# Reshaping a nanobody against an archaeal methyltransferase domain

The target is a methyltransferase type 11 domain-containing protein from Archaea.

Target sequence: MSKLEIGSGNKPKEGYLHFDIRNNVNADVVGDAKNLPFKDEEFSEVYSRFFLEHLFRKDAKIALREMYRVLKKEGTLEIIVPNIACFCKLFLNESGQKKEWALNKIYGFENYAEDHHYFGYDEETLKNFLIETGFREIERVKTEEQYLYLRAIK

Starting nanobody, numbered sequentially along the chain: QVQLQESGGGLVQPGGSLRLSCAASGLTISNAILSWYRQAPGKERELVATTSDPRGYIQYADSVKGRFTISRDNAKNTVSLQMNSLKPEDTAVYYCNLITLGSGRWTKYWGQGTQVTVSS

Predicted starting complex, target first:
């Protein structure tokens, strides 16, 4: 019942093997999610929070295929990304600090190289990426507007 | 009683070479994820190289690509790091790391480290 967290950062999820490209976070395995060092069907769960938006579109699709590959049959993916539709609305409707905050959620912060966002997702776009990868039973598991919380089955 | 013991560190001049070795006891490395990490004084520990038997996986940090070679010998239960064209910035304690997966569990082991010093 091994569980994998991709993009664990400084707030790793308890009970998960932590995988991150960054050397300066306490990841268990450091590497590139486009080529995971695990065998097929190793994990029952893959969890990814605030990771996929840091990849170019093509690379995000490659990473999703790797997440699919390392999942057991009937294994679950939970994936969380900013909802670009929400932050675009905030940018248009707000001013001052709130408008600047919305920009940061669209483009990411510039504190380090991995902080930038290279692609944005609304619910339809993320669902389509998951369908194209081969996931089934894709559902949004929280109604929160700012973030997309999707769960999918292999 | 799993133990990882690094060896092969030392003092070397810039441009020189060293070969690190990590001997594992108490487990078999054939299905493990094997990595070398390094840590310079006052700095975060960083990945140097990783190898995994599934799919012939090998990865290097950009700073060592073309200069370092990771290899494994399953019969001797060792992983090695050949370090060529050494630079002062390669000075660090080098650690062997092993992660075992399977049967729904994972376990991580660290060696005690071996010092590499590159200076004139």
């Amino acid at each position: 019942m091994s569980k994998l967290e991709i993009g664990s950062g400084n707030k790793p999820k308890e009970g998960y093997l932590h995988f991150d490209i960054r050397n300066n976070v306490n990841a268990d395995v450091v590497g590139d999610a486009k080529n995971l060092p695990f065998k097929d069907e190793e994990f029952s769960e893959v969890y990814s929070r605030f990771f996929l938006e840091h990849l170019f579109r093509k690379d995000a699709k490659i990473a999703l295929r790797e997440m699919y590959r390392v999942l057991k049959k009937e294994g679950t993916l939970e994936i969380i990304v900013p909802n670009i539709a929400c932050f675009c609305k905030l940018f248009l409707n707000e001013s001052g600090q709130k408008k600047e905050w919305a920009l940061n959620k669209i483009y990411g912060f510039e504190n380090y190289a991995e902080d930038h966002h290279y692609f944005g997702y609304d619910e339809e776009t993320l669902k389509n990426f998951l369908i194209e990868t081969g996931f089934r039973e894709i559902e949004r598991v929280k109604t929160e507007e700012q973030y997309l919380y999707l769960r999918a089955i292999k | 009683q799993v133990q990882l013991q690094e060896s092969g560190g030392g003092l070397v001049q810039p441009g020189g070479s060293l070969r690190l070795s990590c001997a594992a006891s108490g487990l078999t490395i054939s299905n493990a994820i094997l990595s070398w990490y390094r840590q310079a004084p006052g700095k975060e520990r960083e990945l140097v190289a990783t190898t995994s038997d599934p799919r012939g996986y090998i990865q290097y940090a950009d700073s060592v690509k073309g200069r370092f070679t990771i290899s494994r010998d399953n019969a001797k239960n060792t992983v090695s790091l050949q370090m060529n064209s050494l630079k002062p910035e390669d000075t660090a304690v080098y650690y062997c790391n092993l992660i075992t997966l399977g049967s729904g569990r994972w376990t991580k082991y660290w060696g005690q480290g071996t010092q590499v010093t590159v200076s004139s």

All structures and effects described here are computed predictions, not measurements.

## Trial 1

Ser52Pro + Ile99Thr is predicted to destabilize the complex severely, leaving no reliable pose. In the starting nanobody, Ser52 in CDR2 hydrogen-bonds to the backbone of target Pro37, and Ile99 in CDR3 rests against target Asp28. Proline has no hydroxyl to make that bond, and threonine offers less nonpolar surface, so either swap could be responsible.

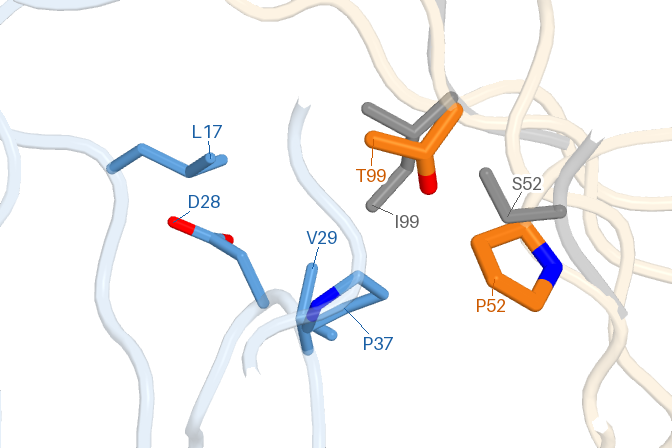
Ser52Pro + Ile99Thr overlaid on the earlier pose near target Pro37 and Asp28, with old side chains gray, new ones orange and target residues blue. In every panel, a dashed line is a polar contact in that particular model; the text follows the consensus of the predictions, so the two can differ.

## Trial 2

With Ile33Met + Arg105Ser, the nanobody is expected to be a weaker binder, and its placement becomes uncertain. Ile33 in CDR1 normally leans on target Phe38, where a longer, more flexible methionine may fit less well. Arg105 in CDR3 bonds to target Ser2 through its backbone, so that contact doesn't explain why its side chain would matter.

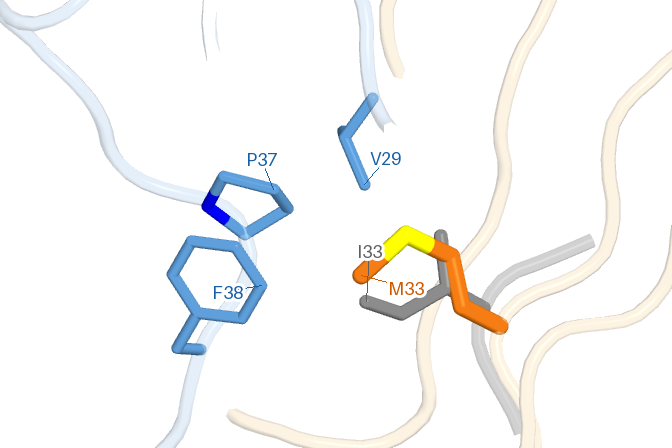
Ile33Met beside target Val29, Pro37 and Phe38.

## Trial 3

Arg55Thr + Tyr57Gln, both in CDR2, leaves predicted stability about the same. Arg55 forms a salt bridge with target Glu66 but also presses against the like-charged Arg69. Threonine gives up both and touches target Pro37 instead. Gln57 trades tyrosine's packing along target Asn35, Leu36 and Pro37 for a hydrogen bond to the Asn35 backbone.

Elsewhere, nanobody Ile33 reaches target Pro37, while framework contacts with target Val30 and Asn24 disappear. Gains and losses seem to cancel, and the starting sequence remains the working design.

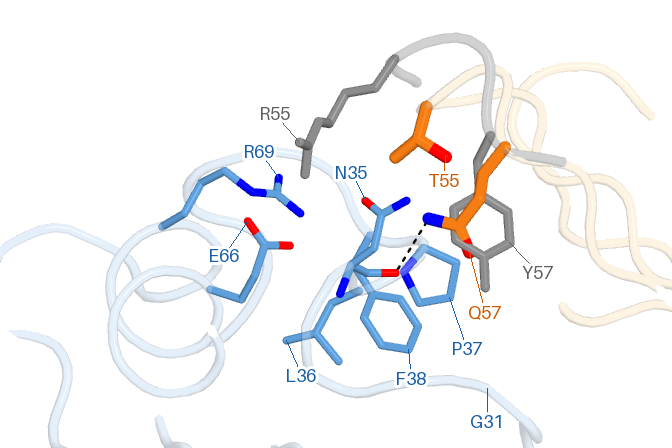
Arg55Thr + Tyr57Gln with target Asn35, Leu36, Pro37, Glu66 and Arg69.

## Trial 4

Ile33Thr + Gly104Asp is expected to make a much weaker binder, with no dependable pose. Threonine puts a hydroxyl where isoleucine meets the nonpolar ring of target Phe38. Aspartate adds charge and restricts the backbone at the tip of CDR3, where Gly104 pairs backbone to backbone with target Met1 and Ser2. Both are plausible liabilities.

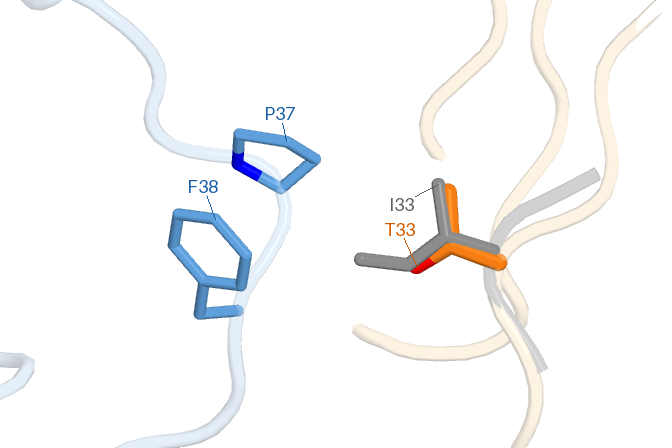
Ile33Thr next to target Pro37 and Phe38.

## Trial 5

The CDR2 pair Pro54Ser + Tyr57Thr is predicted to destabilize the complex, and the binding mode is no longer clear. Pro54 ordinarily sits against target Lys39, while Tyr57 covers target Asn35 through Pro37. Threonine may be too short to cover that stretch, though serine's share of the loss is unknown.

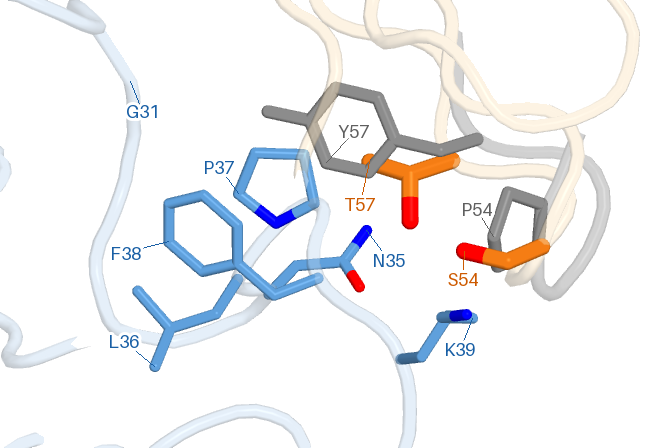
Pro54Ser + Tyr57Thr along the target loop from Asn35 to Lys39.

## Trial 6

A far weaker binder is expected from Ile99Lys + Leu101Ile, which cannot be placed with confidence. Lysine might seem a natural partner for target Asp28, but the nanobody's Lys108 already pairs with it, and Ile99 may be more useful for its compact, nonpolar shape. Isoleucine at 101 branches closer to the backbone, which could disturb leucine's fit against target Phe38 and Glu42.

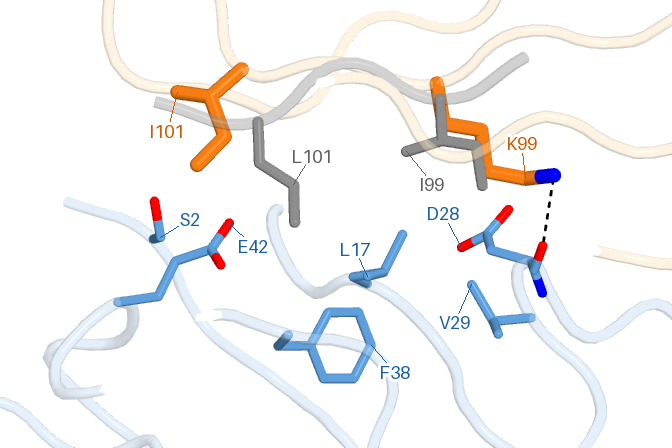
Ile99Lys + Leu101Ile near target Leu17, Asp28, Phe38 and Glu42.

## Trial 7

Ile33Val + Gly104Ser is expected to bind about as well as the working design. Valine, branched and nonpolar like isoleucine, still meets target Phe38. Ser104 keeps the backbone bond to target Met1 but loses the one to Ser2, and nanobody Tyr57 gains a bond to the backbone of target Asn35. The pair appears tolerated, but is not carried forward.

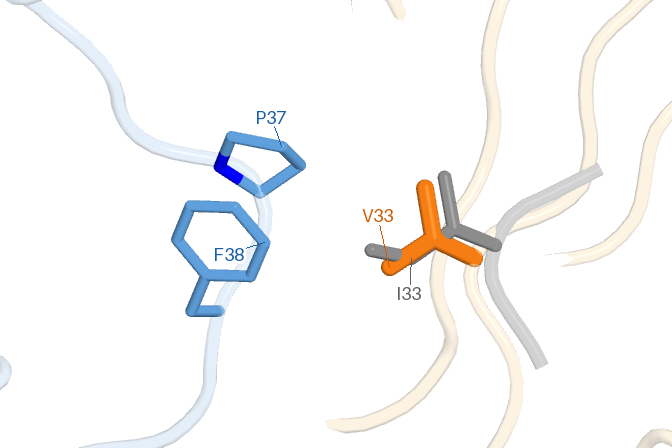
Ile33Val beside target Pro37 and Phe38.

## Trial 8

Arg55Trp + Gly104Lys is predicted to destabilize the complex sharply, and no convincing pose emerges. Tryptophan cannot form arginine's salt bridge to target Glu66, but trial 3 gave that up at no net cost. Bulk is a likelier problem, either from the new ring or from lysine replacing the glycine beside target Met1 and Ser2.

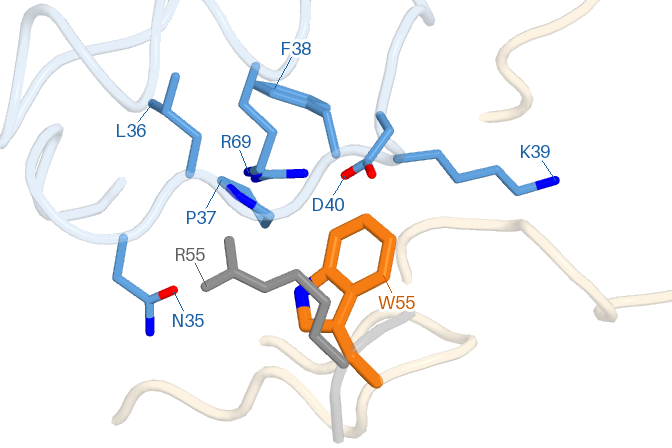
Arg55Trp near target Asn35 to Asp40 and Arg69.

## Trial 9

Ile33Leu + Ile99Met should give a much weaker binder, according to a prediction that leaves the pose unresolved. Both swaps stay hydrophobic, yet both remove a branch next to the backbone. The contacts with target Phe38 and Asp28, respectively, may therefore depend on shape as well as oiliness.

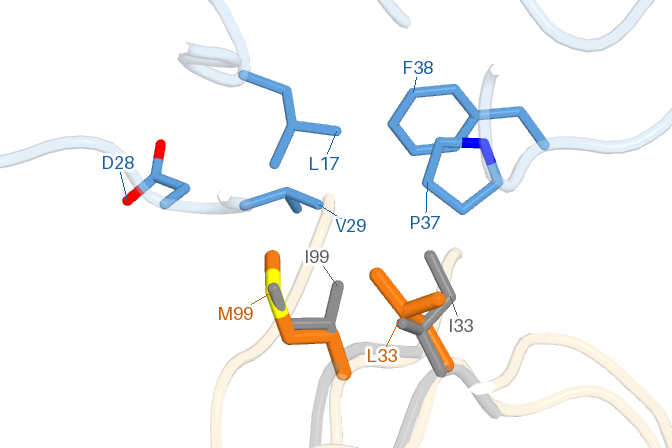
Ile33Leu + Ile99Met with target Leu17, Asp28, Val29 and Phe38.

## Trial 10

For Pro54Leu + Tyr57Lys, the prediction is a less stable complex of uncertain geometry. Leucine replaces the rigid ring beside target Lys39, and a flexible, charged chain replaces the flat tyrosine over target Asn35 to Pro37. The same two positions changed in trial 5, so their effects remain entangled.

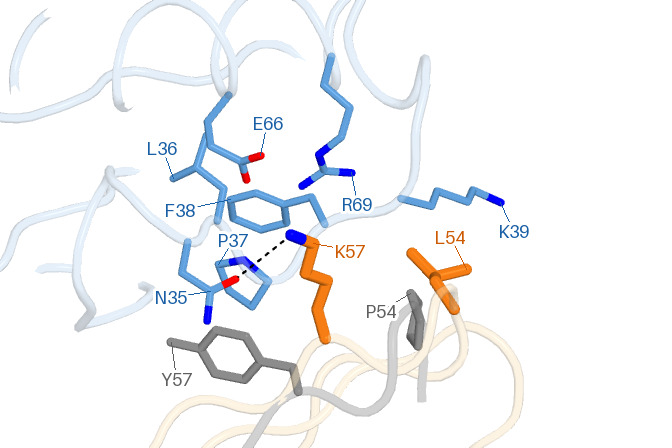
Pro54Leu + Tyr57Lys near target Asn35, Pro37, Lys39 and Arg69.

## Trial 11

Trp106Phe + Thr107Ser, in CDR3, is expected to produce a stronger binder. Phenylalanine lies against the same target residues as tryptophan: Tyr16, Leu17 and Asp28. Neither threonine nor serine at 107 touches the target consistently, so the contacts at these positions don't explain the gain. Both swaps enter the working design.

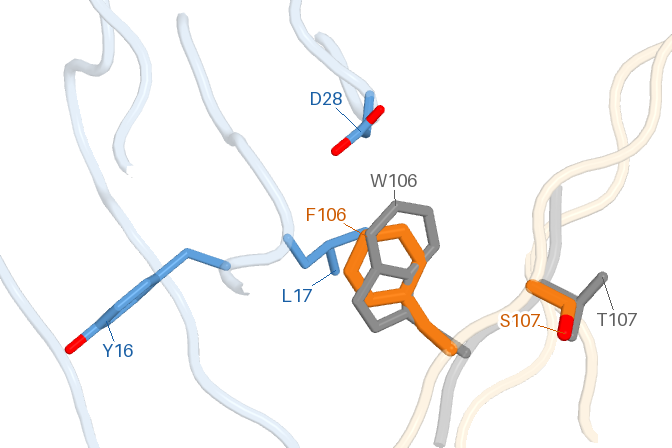
Trp106Phe against target Tyr16, Leu17 and Asp28.

## Trial 12

Arg55Asp + Arg105Ile is predicted to be strongly destabilizing, with no trustworthy pose. In the working design, Arg55 hydrogen-bonds to target Asn35 as well as pairing with Glu66. Aspartate could favor target Arg69, but may be repelled by Glu66. Isoleucine at 105 could also distort the backbone that bonds to target Ser2.

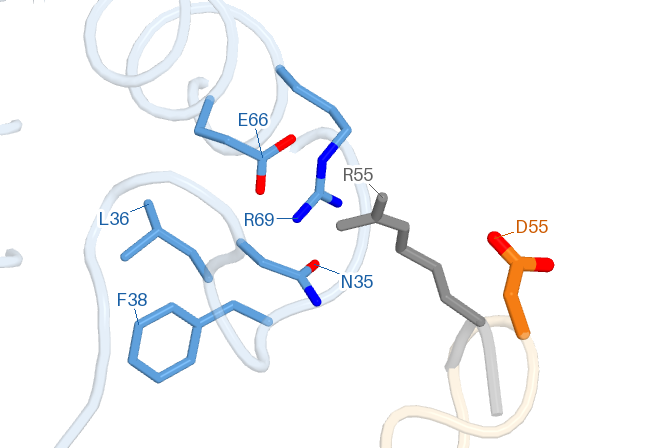
Arg55Asp near target Asn35, Glu66 and Arg69.

## Trial 13

The nanobody carrying Asn97Leu + Ile99Met is expected to be a far weaker binder, and its position is in doubt. Asn97, at the base of CDR3, only grazes target Asp28, while Ile99 now nestles against both Leu17 and Asp28. Every replacement of Ile99 has accompanied a large loss, which suggests it matters, although it has never changed alone.

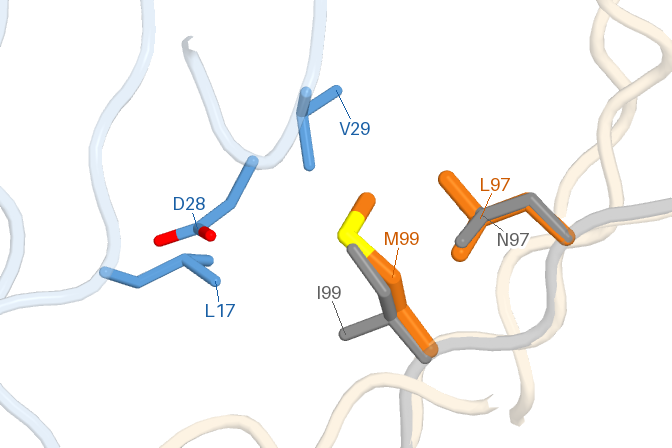
Asn97Leu + Ile99Met overlaid on the earlier pose near target Leu17, Asp28 and Val29.

## Trial 14

Leu101Ala + Gly104Ser is predicted to destabilize the complex greatly. Leu101 fills the space by target Phe38, Glu42 and Phe43, whereas alanine just brushes Glu42. Ser104 retains the backbone bond to target Met1. Nearby, the nanobody's Phe106 trades target Tyr16 and Asp28 for Ser2 and Phe43, and its Ile99 loses target Leu17. Since Ser104 was tolerated in trial 7, the missing leucine is the likelier cause.

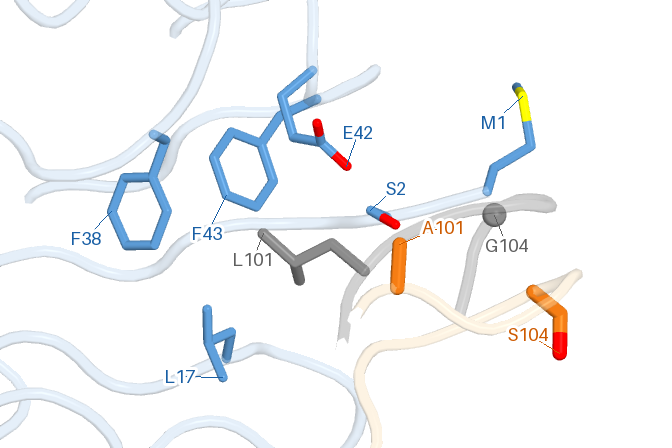
Leu101Ala + Gly104Ser with target Met1, Phe38, Glu42 and Phe43.

## Trial 15

A weaker binder is expected with Tyr57Leu + Arg105Leu. Leu57 keeps target Pro37 but no longer reaches Asn35 or Leu36, and Leu105 hardly meets target Ser2, losing the backbone bond. The framework also lets go of some contacts with target Val30 and Asn24. New hydrogen bonds, from nanobody Gln59 to target Asn35 and nanobody Gly102 to target Ser2, apparently fall short of compensating.

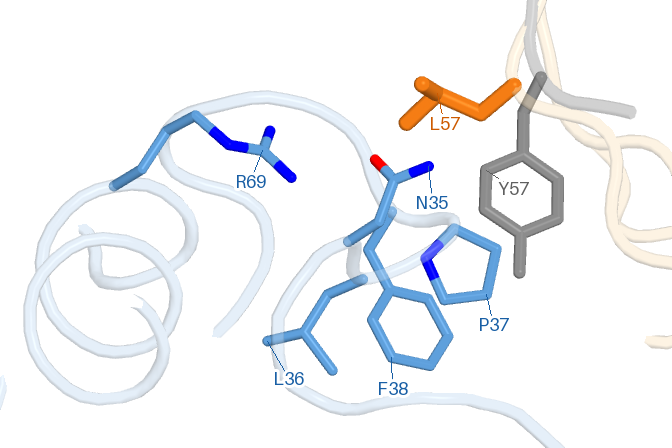
Tyr57Leu beside target Asn35, Leu36 and Pro37.

## Trial 16

Gly104Thr + Phe106Leu brings a large predicted loss of stability and no well-defined pose. Branched threonine may hinder the backbone pairing with target Met1, which glycine and serine both allow. Leucine lacks the flat aromatic face that spans target Tyr16, Leu17 and Asp28. Either could unsettle CDR3.

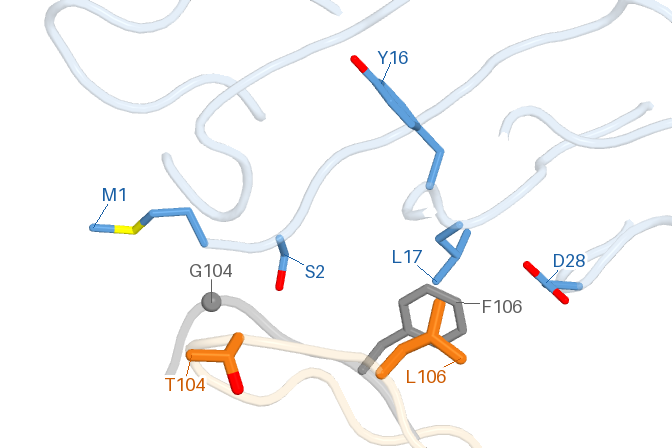
Gly104Thr + Phe106Leu near target Met1, Ser2, Tyr16, Leu17 and Asp28.

## Trial 17

Pro54Ala + Phe106Trp is predicted to stabilize the complex. Alanine keeps proline's contact with target Lys39 and adds Phe38, while nanobody Asn31 gains a hydrogen bond to Lys39. The restored tryptophan covers target Tyr16, Leu17 and Asp28 just as phenylalanine did. The new contacts hint that CDR2 settles better without proline, though the swaps aren't separated. Both join the working design, and Ser107 stays.

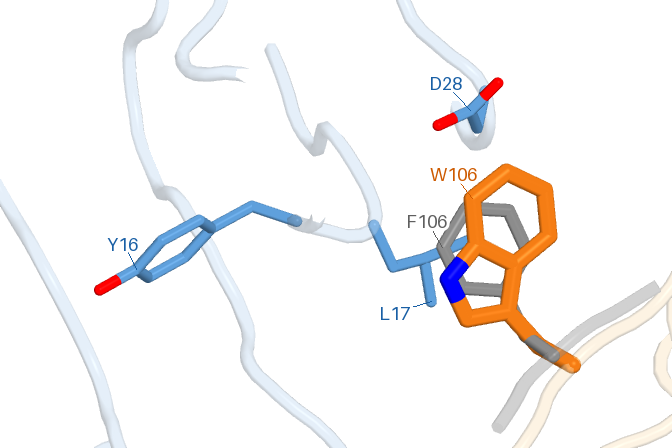
Phe106Trp against target Tyr16, Leu17 and Asp28.

## Trial 18

With Ala54Arg + Thr100Arg, the nanobody is expected to be a stronger binder. Arg54 hydrogen-bonds to target Asn35 and the Leu36 backbone, lies along Pro37, Phe38 and Arg69, and forms a salt bridge with Glu66. It takes over the Asn35 and Glu66 bonds from the nanobody's Arg55, apparently outweighing the cost of nearing the positive Arg69.

Target Lys39 exchanges its bond to nanobody Asn31 for a salt bridge with Asp53, and nanobody Ser52 gains packing against target Pro37. Position 100 in CDR3 makes no lasting contact before or after, so Arg54 is the more plausible source of the gain. Both swaps are kept.

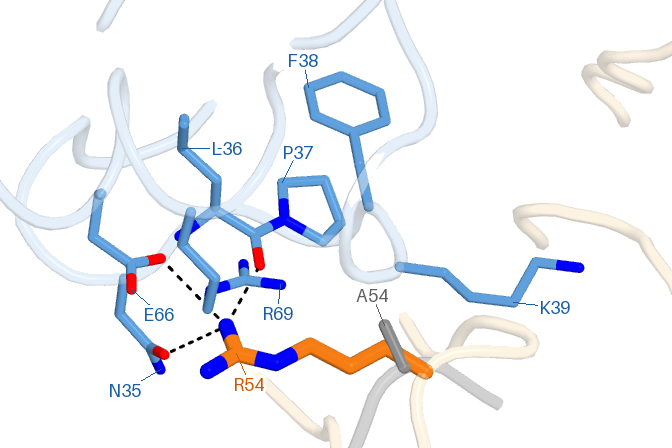
Ala54Arg among target Asn35 to Lys39, Glu66 and Arg69.

## The best design

The trial 18 design is the best overall, differing from the start by Pro54Arg + Thr100Arg + Thr107Ser. It is expected to be a much stronger binder, and its interface is modelled with confidence.

Final sequence: QVQLQESGGGLVQPGGSLRLSCAASGLTISNAILSWYRQAPGKERELVATTSDRRGYIQYADSVKGRFTISRDNAKNTVSLQMNSLKPEDTAVYYCNLIRLGSGRWSKYWGQGTQVTVSS

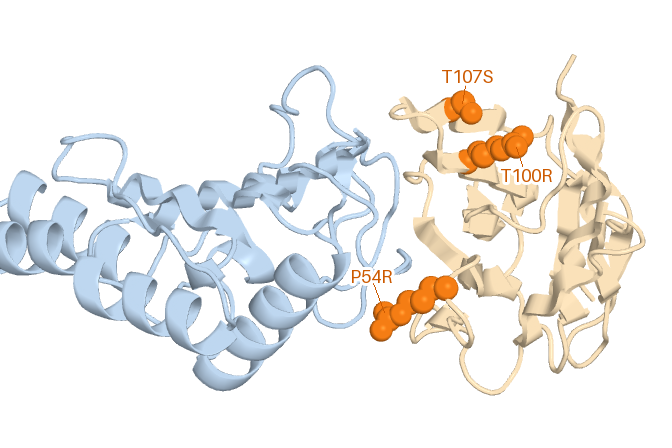
The whole final complex, with the target pale blue, the nanobody pale orange and the side chains that differ from the start as orange spheres.

## What this target wants

Along the target's Asn35 to Lys39 loop, the predictions favor packing combined with polar bonds from CDR2. Nanobody Arg54 follows the loop and reaches target Glu66, Asp53 pairs with target Lys39, and Ser52 bonds to the target backbone. Tyr57 supplies a broad surface, though glutamine was tolerated alongside Thr55.

Around target Phe38 and Leu17, they favor well-fitted nonpolar side chains: isoleucine or valine at nanobody position 33, isoleucine at 99, leucine at 101 and an aromatic ring at 106. Nanobody Lys108 balances target Asp28, while framework Tyr37, Glu44, Glu46 and Leu47 hold the patch formed by target Asn23, Asn24 and Val30.

The predictions argue against shrinking nanobody Leu101, replacing Ile99 or Ser52, removing the ring at 106, placing aspartate or tryptophan at 55, or going larger than serine at 104. Because every trial paired two swaps, these preferences remain inferences.